A helical protein surface that mixes hydrophobic side chains with charges of both signs poses an awkward problem: a binder has to cover the nonpolar parts without stranding a charge away from water or a partner. The target here, a RelE/ParE family toxin from a type II toxin-antitoxin system of Pseudomonadota, presents such a surface to an antibody Fv.

Target sequence: MKQVEWSEEARTEIREIIEHIASDNPYAADRVEKRIHGAISRLRYFNSGRLGRVEGTFEKLVPKTNYIIAYSLRRSKVFILHIIHAARNWPKGRWPD

Starting design: VH: EVQLVQSGAEVKKPGESLKISCKGSGYDSAYLRIGWVRQMPGKGLEWMGIIYIFFDIARYSPSFQGQVTISADKSITTAYLQWSSLKASDTAMYYCARIEFIGEKLILYWGQGTLVTVSS VL: DIVMTQTPLSSPVTLGQPASISCRSSQSLVLSNGTDLLSWLQQRPGQPPRLLIYKASDRASGVPDRFSGSGAGTDFTLKISRVEAEDVGVYYCMQLKKPPYTFGGGTKVEIK

This is the structural model for those sequences.
């Protein structure tokens, strides 16, 4: 079972996601939060994502949401790089600005 | 159900540092969202901020931003409230609370409180 | 911040008689689905707060049916149909619509 580490970008992005949804409906925010948590927790056991658009990374769509986890794998760690809305415009080989 | 157990009462002098704790326990403790609430002597309740323990993300009410640090240790499901330099006006009861919006219900459970006394 | 205003500040009540507590918010607490994110808390002397009512009118588990909540939008009421000795304490309304969460100033219910 791998440990989870967060980039500063991913920490900011998850905060913004939670705040945005909660300002409209805190029940919806709680559901999305739990789905992101569940998806990350499963990555500790199995790499269920696909090859990412940035070299050396993977991507996983969080089930029942529009959010993608961009991550990399180390020997004992899942390194969460970004959490990005799937509808964002994605340049080739780069994360949305 | 999930219990919140807070650290014991503290008596401190102005200028000293302090870190108090709120430990979650129970079958559902792997996923905790913990708020901190201040109650000054004889006064009402004040929301200080919240931490999402799994994500290690704290949010503060504007009046408490920069005045305290809210942190967590997810390995032991514990949230912390910390002062770098206490003032006499920090004398209060401090509660932690678990808050969840599940289904159509609200989970709002409270710790027993930690009394902090700051006096010369 | 959403300001919560409670009245009265103190409600001395004869045992067995009703009590009524009012809470007004500076902004509507309604979600898009029509739900009001207003909770009522009870704090007995020397104890932490306890959830009584959420979503303006739903009783929390284990709360007796003599407690009822009503109201919508910006105006809310907590009623105790028949006050018992164990109901002594301070009651707070709390909004959960928009962070930072905020509380009313409290209403002390006591037996006269």
């Amino acid at each position: 079972m791998k440990q989870v580490e967060w980039s500063e970008e991913a920490r900011t992005e998850i905060r913004e996601i939670i705040e945005h949804i909660a300002s409209d409906n805190p029940y919806a925010a709680d559901r999305v939060e739990k789905r992101i948590h569940g998806a990350i927790s499963r990555l500790r056991y199995f790499n269920s994502g696909r090859l990412g658009r940035v070299e050396g990374t993977f991507e996983k769509l969080v089930p029942k949401t529009n959010y993608i986890i961009a991550y990399s794998l180390r020997r004992s760690k899942v390194f969460i790089l970004h959490i990005i809305h799937a509808a964002r415009n994605w340049p080739k080989g780069r994360w949305p600005d | 159900e999930v219990q919140l157990v807070q650290s014991g009462a503290e008596v401190k002098k102005p200028g000293e540092s302090l870190k108090i704790s709120c430990k979650g326990s129970g079958y559902d403790s792997a996923y905790l969202r913990i708020g901190w609430v201040r109650q000054m002597p004889g006064k009402g309740l004040e929301w200080m901020g919240i931490i999402y323990i799994f994500f290690d993300i704290a949010r503060y009410s504007p009046s408490f931003q920069g005045q305290v640090t809210i942190s967590a240790d997810k390995s032991i499901t514990t949230a912390y409230l910390q002062w770098s330099s206490l003032k006499a006006s920090d004398t209060a009861m401090y509660y932690c609370a678990r808050i969840e919006f599940i289904g159509e219900k609200l989970i709002l459970y409270w710790g027993q409180g930690t009394l902090v006394t700051v006096s010369s | 911040d959403i300001v919560m205003t409670q009245t009265p500040l103190s409600s001395p009540v004869t045992l067995g008689q009703p009590a009524s507590i009012s809470c007004r918010s500076s902004q509507s607490l309604v979600l898009s689905n029509g739900t009001d994110l207003l909770s009522w808390l009870q704090q007995r002397p020397g104890q932490p707060p306890r959830l009584l009512i959420y979503k303006a009118s739903d009783r929390a588990s284990g709360v007796p049916d003599r407690f009822s909540g009503s109201g919508a939008g910006t105006d809310f009421t907590l009623k105790i149909s028949r006050v018992e000795a164990e109901d002594v304490g301070v009651y707070y309304c709390m909004q959960l619509k928009k962070p930072p969460y905020t509380f009313g100033g409290g209403t002390k219910v006591e037996i006269k």

All structures and binding changes are a computational model's predictions, not measurements. H: and L: mark the binder's heavy and light chains, and unprefixed residues belong to the target. Numbering is sequential along each chain.

At the start, CDR-H2 lays H:Tyr52, H:Phe54, H:Phe55 and H:Ile57 against the target's helices, while CDR-H3 and CDR-L1 gather around Pro26. Each trial modifies the working design, the best so far, and is compared with it.

It seems from the prediction that the H:I57D/H:R59Q variant binds far less strongly than the starting design. H:Ile57 ordinarily rests against Ile14 and Arg15, and H:Arg59 forms a salt bridge with Glu19. The variant cannot be placed reliably, so its contacts are unknown. Putting a carboxylate against a hydrophobic patch while removing a charge pair is plausibly costly, but the two effects cannot be separated.

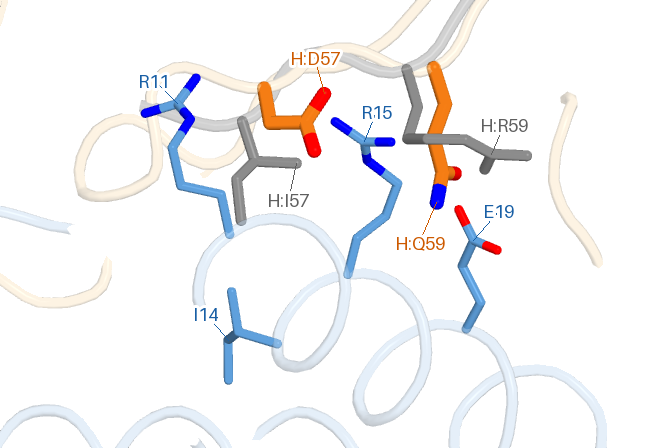
H:I57D/H:R59Q laid onto the earlier design's pose near Arg11, Ile14, Arg15 and Glu19, with old side chains gray, new ones orange and target residues blue. Only one of the repeated predictions is pictured each time, with dashes for its possible hydrogen bonds; a bond that most other predictions lack is treated as absent in the text.

H:R33K leaves the binder's predicted hold on the target about as it was. In CDR-H1, lysine bridges to Asp30 and Glu33 just as arginine does, which suggests that either positive group can serve this acidic pair. The working design keeps arginine.

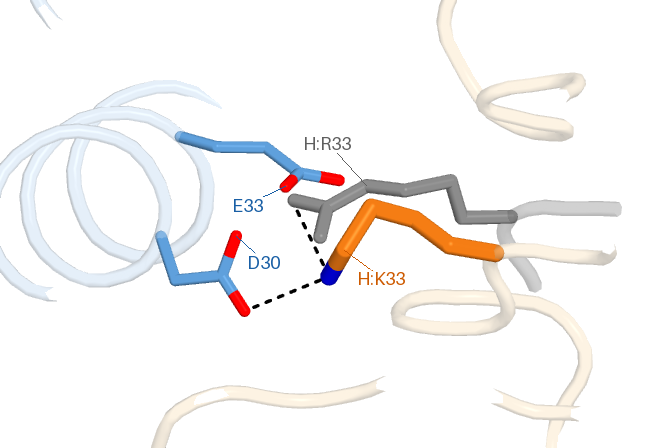
H:R33K beside Asp30 and Glu33.

The H:R33H/H:D56Y change hurts modelled binding. Histidine, shorter and mostly uncharged, trades the salt bridges to Asp30 and Glu33 for a hydrogen bond and packing with Glu33. H:Tyr56 only grazes Arg11, which the aspartate holds by a salt bridge and a backbone hydrogen bond. Nearby aromatic packing on Ile18 also disappears, so the loss may have several sources.

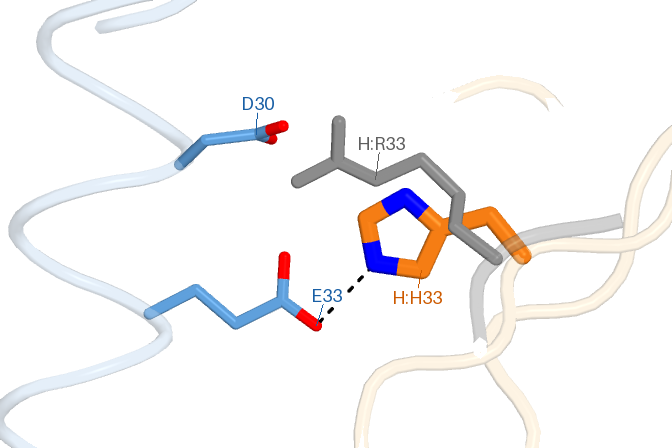
H:R33H with Asp30 and Glu33.

With H:F54Y included, the binder is expected to underperform the working design. Phenylalanine lies against His37 and Ile40, whereas tyrosine keeps only His37. The added hydroxyl finds no hydrogen-bond partner on the target and may fit poorly at the tip of this ring.

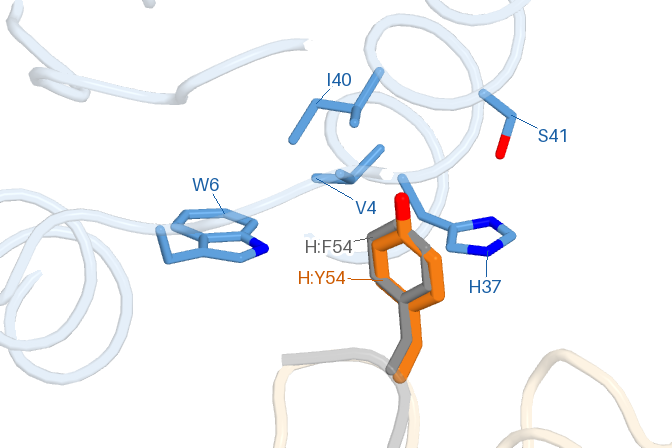
H:F54Y among Val4, Trp6, His37, Ile40 and Ser41.

For the binder carrying H:Y31F, computed association is on par with the working design. The tyrosine in CDR-H1 leans on Lys34 and His37, while phenylalanine makes no lasting contact. That packing apparently contributes little in this setting, and the change is not kept.

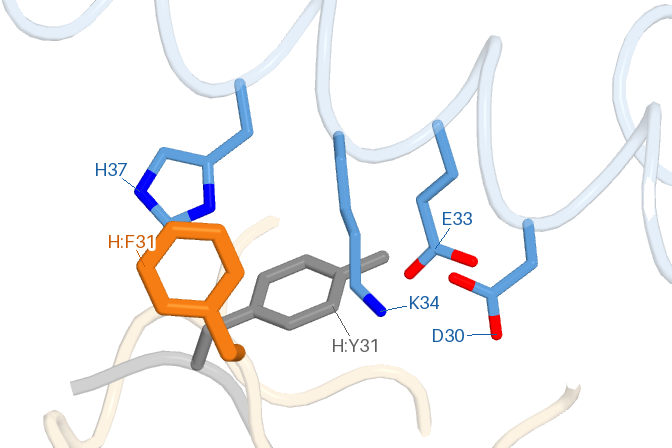
H:Y31F near Asp30, Glu33, Lys34 and His37.

The H:Y31R/H:D56Q variant seems, in the model, to bind about as strongly as the working design. Arginine preserves the packing on Lys34 and His37 but brings its positive charge close to that lysine. Glutamine keeps the backbone hydrogen bond to Arg11 without the salt bridge, and H:Glu100 loses its bridge to Lys34. These contacts look poorer and do not explain the even result. Neither change is adopted.

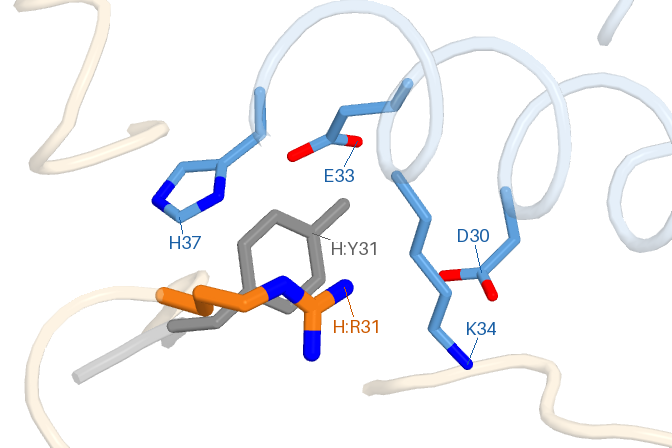
H:Y31R near Asp30, Glu33, Lys34 and His37.

H:F101K/L:K97W leaves the predicted grip looser. H:Phe101, in CDR-H3, spreads across Pro26, Tyr27 and Asp30. Lysine gains a salt bridge to Asp30 but gives up Pro26 and the backbone hydrogen bond to Asp30. In CDR-L3, tryptophan reaches Pro26, where the old lysine merely brushes Ala22. A reasonable reading is that the new contacts cannot replace a well-seated ring, although neither change is tested alone.

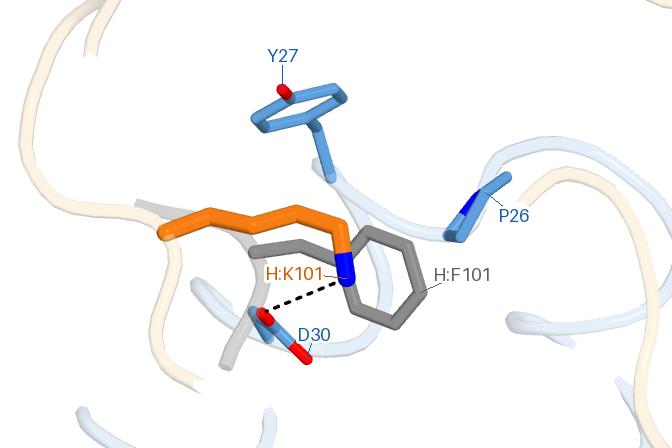
H:F101K against Pro26, Tyr27 and Asp30.

The H:R59Y/L:Y54R change is neutral for computed binding. H:Tyr59 forfeits the salt bridge to Glu19 but lies along Arg15, Ile18 and Glu19 and hydrogen-bonds to the backbone of Arg15. The light-chain framework position loses only a faint touch on Tyr27. New packing may offset the lost charge pair, and the working design stands.

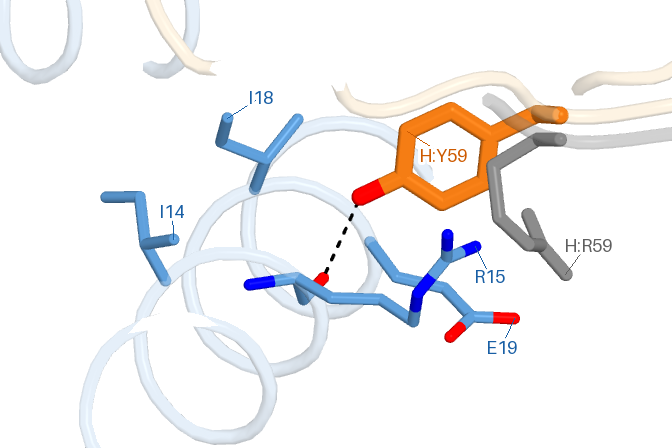
H:R59Y alongside Ile14, Arg15, Ile18 and Glu19.

With H:R33K/H:Y52R included, the binder is predicted to outbind the working design. H:Arg52 retains the tyrosine's packing on Ile18 and Glu33 and adds a salt bridge to Glu33, while H:Lys33 pairs with Asp30. Arginine suits such a boundary because its hydrocarbon stem can cover nonpolar surface while its tip meets an acid. Since H:R33K alone is neutral, the gain probably comes from H:Y52R or from the combination. Both changes enter the working design.

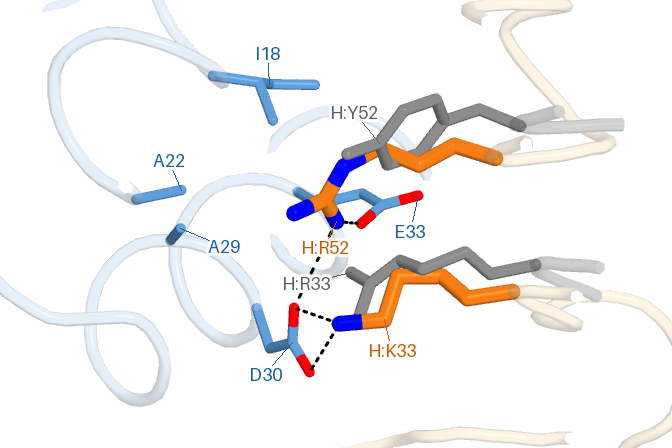
H:R33K/H:Y52R with Ile18, Ala22, Ala29, Asp30 and Glu33.

For the binder carrying H:R52K/L:L31E, modelled association is strongly disfavored relative to the new working design, and no trustworthy bound structure emerges. Lysine keeps the charge of H:Arg52 but lacks the broad guanidinium group that meets Glu33. Glutamate puts a charge where L:Leu31 packs against Asn25 and Pro26. Either change, or both, could be responsible.

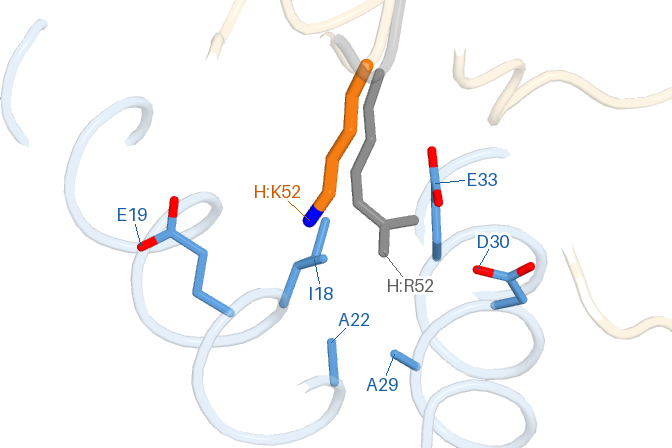
H:R52K laid onto the earlier design's pose among Ile18, Glu19, Ala22, Ala29, Asp30 and Glu33.

It appears that the H:I57L variant matches the working design in predicted strength. Leucine covers Ile14 and Arg15 as isoleucine does, so hydrophobic bulk seems to matter more here than where the side chain branches. Isoleucine stays.

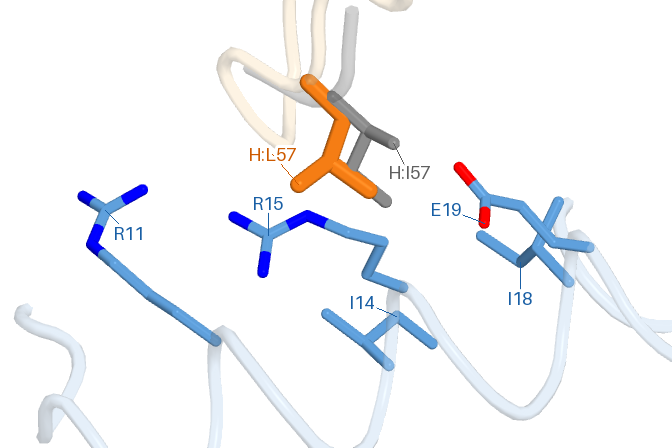
H:I57L near Arg11, Ile14, Arg15, Ile18 and Glu19.

H:F54W/H:E104F leaves the computed hold tighter. Tryptophan still packs against His37 and now hydrogen-bonds to it, as an indole side chain can and a phenyl ring cannot. H:Ile57 also reaches Ile18, though H:Arg59 eases away from Glu19. In CDR-H3, H:Phe104 only skims Tyr27, like the glutamate before it. The contacts point toward the tryptophan, but removing a negative charge could matter too. Both changes are carried forward.

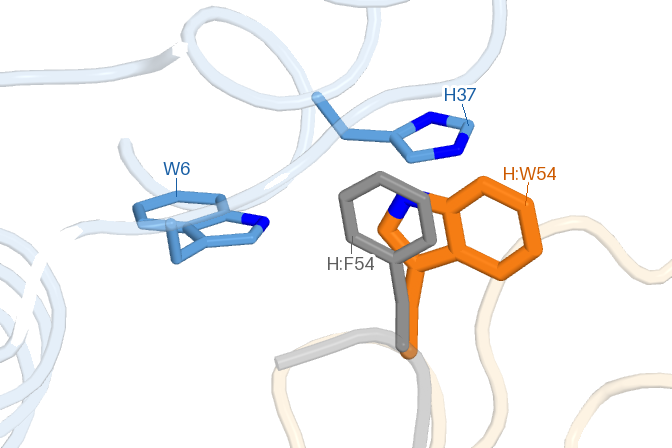
H:F54W beside Trp6 and His37.

The H:K33Y change severely hurts predicted binding. Lysine supplies a salt bridge to Asp30, and the tyrosine variant has no dependable placement on the target. With arginine and lysine interchangeable earlier, and the histidine-containing variant weaker, the likely lesson is that this position needs a flexible, positively charged side chain.

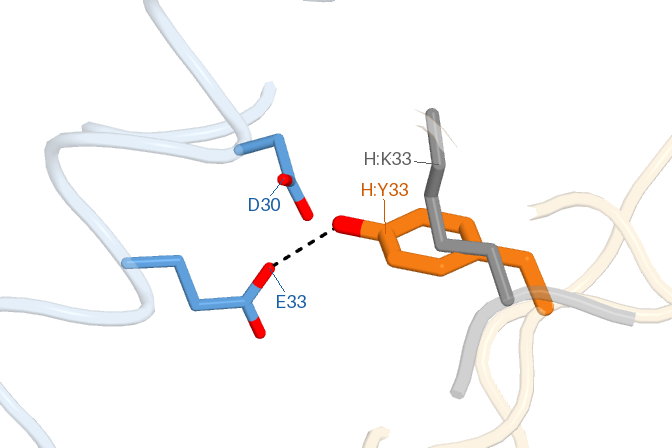
H:K33Y with Asp30 and Glu33.

With H:R59H/H:F104Y in place, the binder is expected to fall behind the working design. Histidine packs against Glu19 and hydrogen-bonds to it, where arginine now makes only glancing contact, and H:Tyr104 remains at the fringe of Tyr27. H:Ile57 loses Ile18, but other packing is gained, so the contacts do not clearly account for the decline.

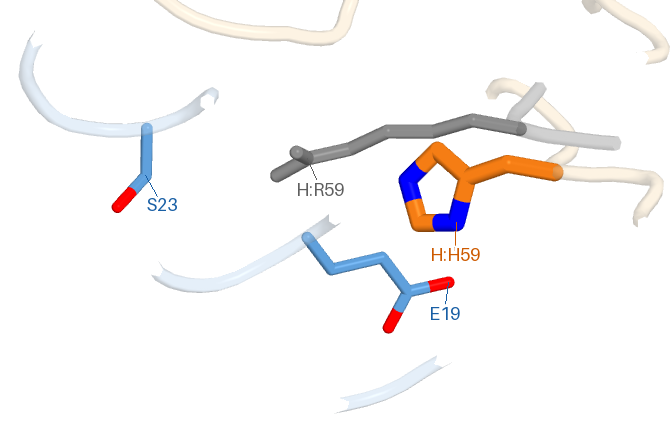
H:R59H near Glu19 and Ser23.

For the binder carrying H:A58T, predicted association is favored over the working design. This CDR-H2 position itself gives up a backbone hydrogen bond to Arg15, and threonine scarcely reaches Glu19. The gains lie elsewhere: H:Tyr31 now hydrogen-bonds to Asp30 and Glu33, and L:Leu31 settles against Asn25. The branched side chain may act indirectly, by adjusting how the binder sits. It joins the working design.

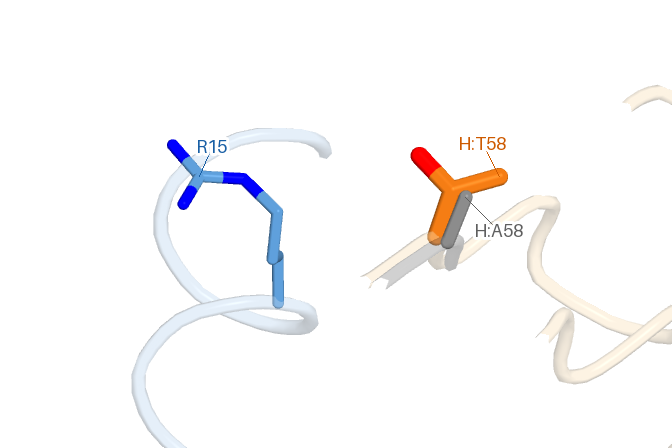
H:A58T beside Arg15.

It seems from the model that the H:Y31F/H:I57M variant binds less strongly than the working design. Without the hydroxyl, H:Phe31 loses the hydrogen bonds to Asp30 and Glu33 and rests on Lys34 and His37. Methionine keeps Ile14, Arg15 and Ile18 but not Glu19, and H:Arg52 loses a bridge to Asp30. H:Y31F, neutral earlier, may cost more now that the hydroxyl has partners, though methionine could share the blame.

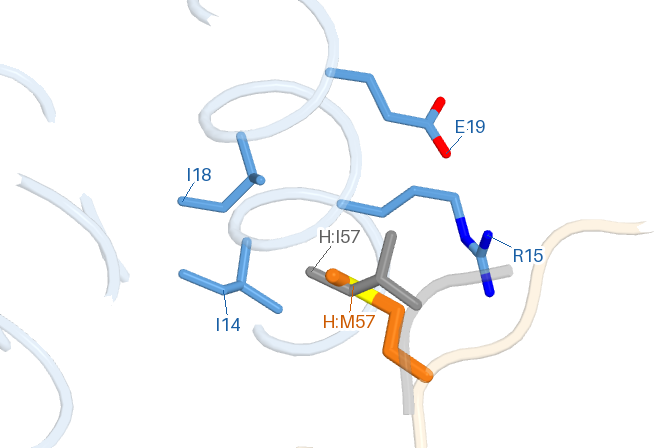
H:I57M against Ile14, Arg15, Ile18 and Glu19.

H:R59G/H:F101Y loosens the modelled hold. Glycine removes only a marginal contact with Glu19, but its flexibility may unsettle CDR-H2, where H:Ile57 slips off Ile14. H:Tyr101 keeps Pro26 and Tyr27 and makes backbone hydrogen bonds with Asp30 and Lys34, yet no longer packs against Asp30. H:Lys105 also loses its backbone hydrogen bond to Tyr27. Either loop could be the source of the penalty.

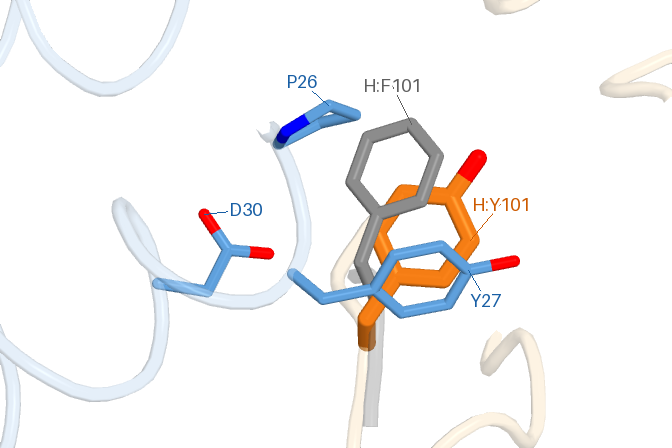
H:F101Y with Pro26, Tyr27 and Asp30.

The H:K105L/L:L37Y change greatly hurts computed binding. H:Leu105 drops the backbone hydrogen bond to Tyr27, and L:Tyr37 packs against Tyr27 instead of the leucine's partner, Pro26. Farther away, H:Tyr31 loses its hydrogen bonds to Asp30 and Glu33. Although H:Lys33 and H:Trp54 gain contacts, the paired changes may shift the binder into a poorer overall fit.

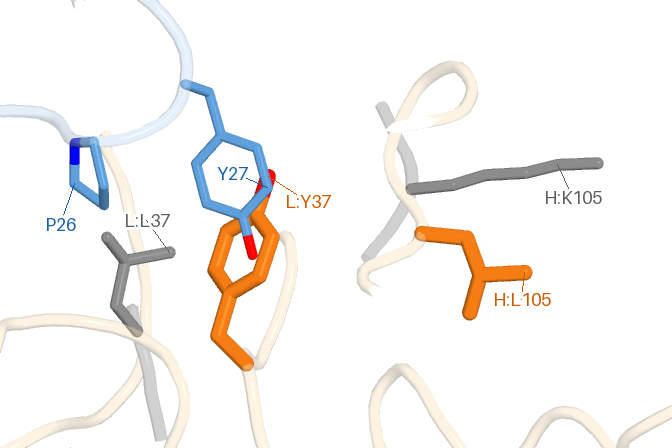
H:K105L/L:L37Y around Pro26 and Tyr27.

The best design overall carries H:R33K/H:Y52R/H:F54W/H:A58T/H:E104F. It has a confidently modelled interface and is predicted to bind far better than the start.

Final design: VH: EVQLVQSGAEVKKPGESLKISCKGSGYDSAYLKIGWVRQMPGKGLEWMGIIRIWFDITRYSPSFQGQVTISADKSITTAYLQWSSLKASDTAMYYCARIEFIGFKLILYWGQGTLVTVSS VL: DIVMTQTPLSSPVTLGQPASISCRSSQSLVLSNGTDLLSWLQQRPGQPPRLLIYKASDRASGVPDRFSGSGAGTDFTLKISRVEAEDVGVYYCMQLKKPPYTFGGGTKVEIK

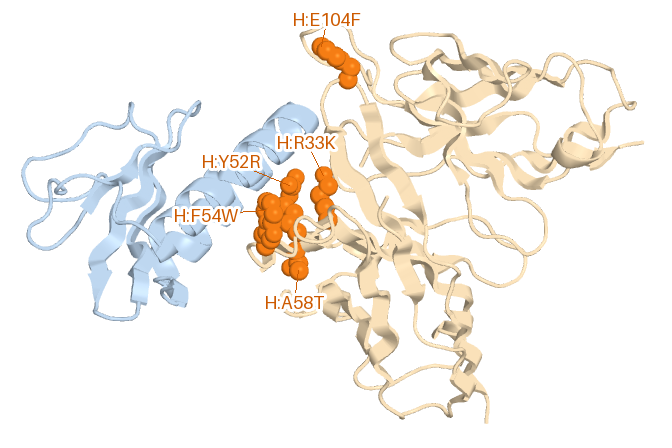
The whole final complex, with the target pale blue, the binder pale orange and side chains that differ from the start as orange spheres.

The predictions favor a binder that surrounds Asp30 and Glu33 with positive charges and hydrogen-bond donors: lysine at H:33, arginine at H:52 and tyrosine at H:31, with H:Glu100 answering the neighboring Lys34. Along the hydrophobic stretch from Ile14 and Ile18 to Ile36 and Ile40, they favor H:Phe55 and a branched aliphatic residue at H:57, with threonine next door at H:58. Tryptophan at H:54 covers His37 and is favored together with phenylalanine at H:104. Around Asn25, Pro26 and Tyr27, the preferred arrangement keeps H:Phe101, L:Leu31, L:Leu37 and the backbone hydrogen bond of H:Lys105.

The predictions disfavor a ring in place of the charge at H:33 and tyrosine at H:54. On the less certain evidence of paired changes, they also disfavor charges at the nonpolar contacts H:57, H:101 and L:31, and disturbance of H:105 and L:37. The side chains they favor tend to add a polar partner while preserving the packing already in place.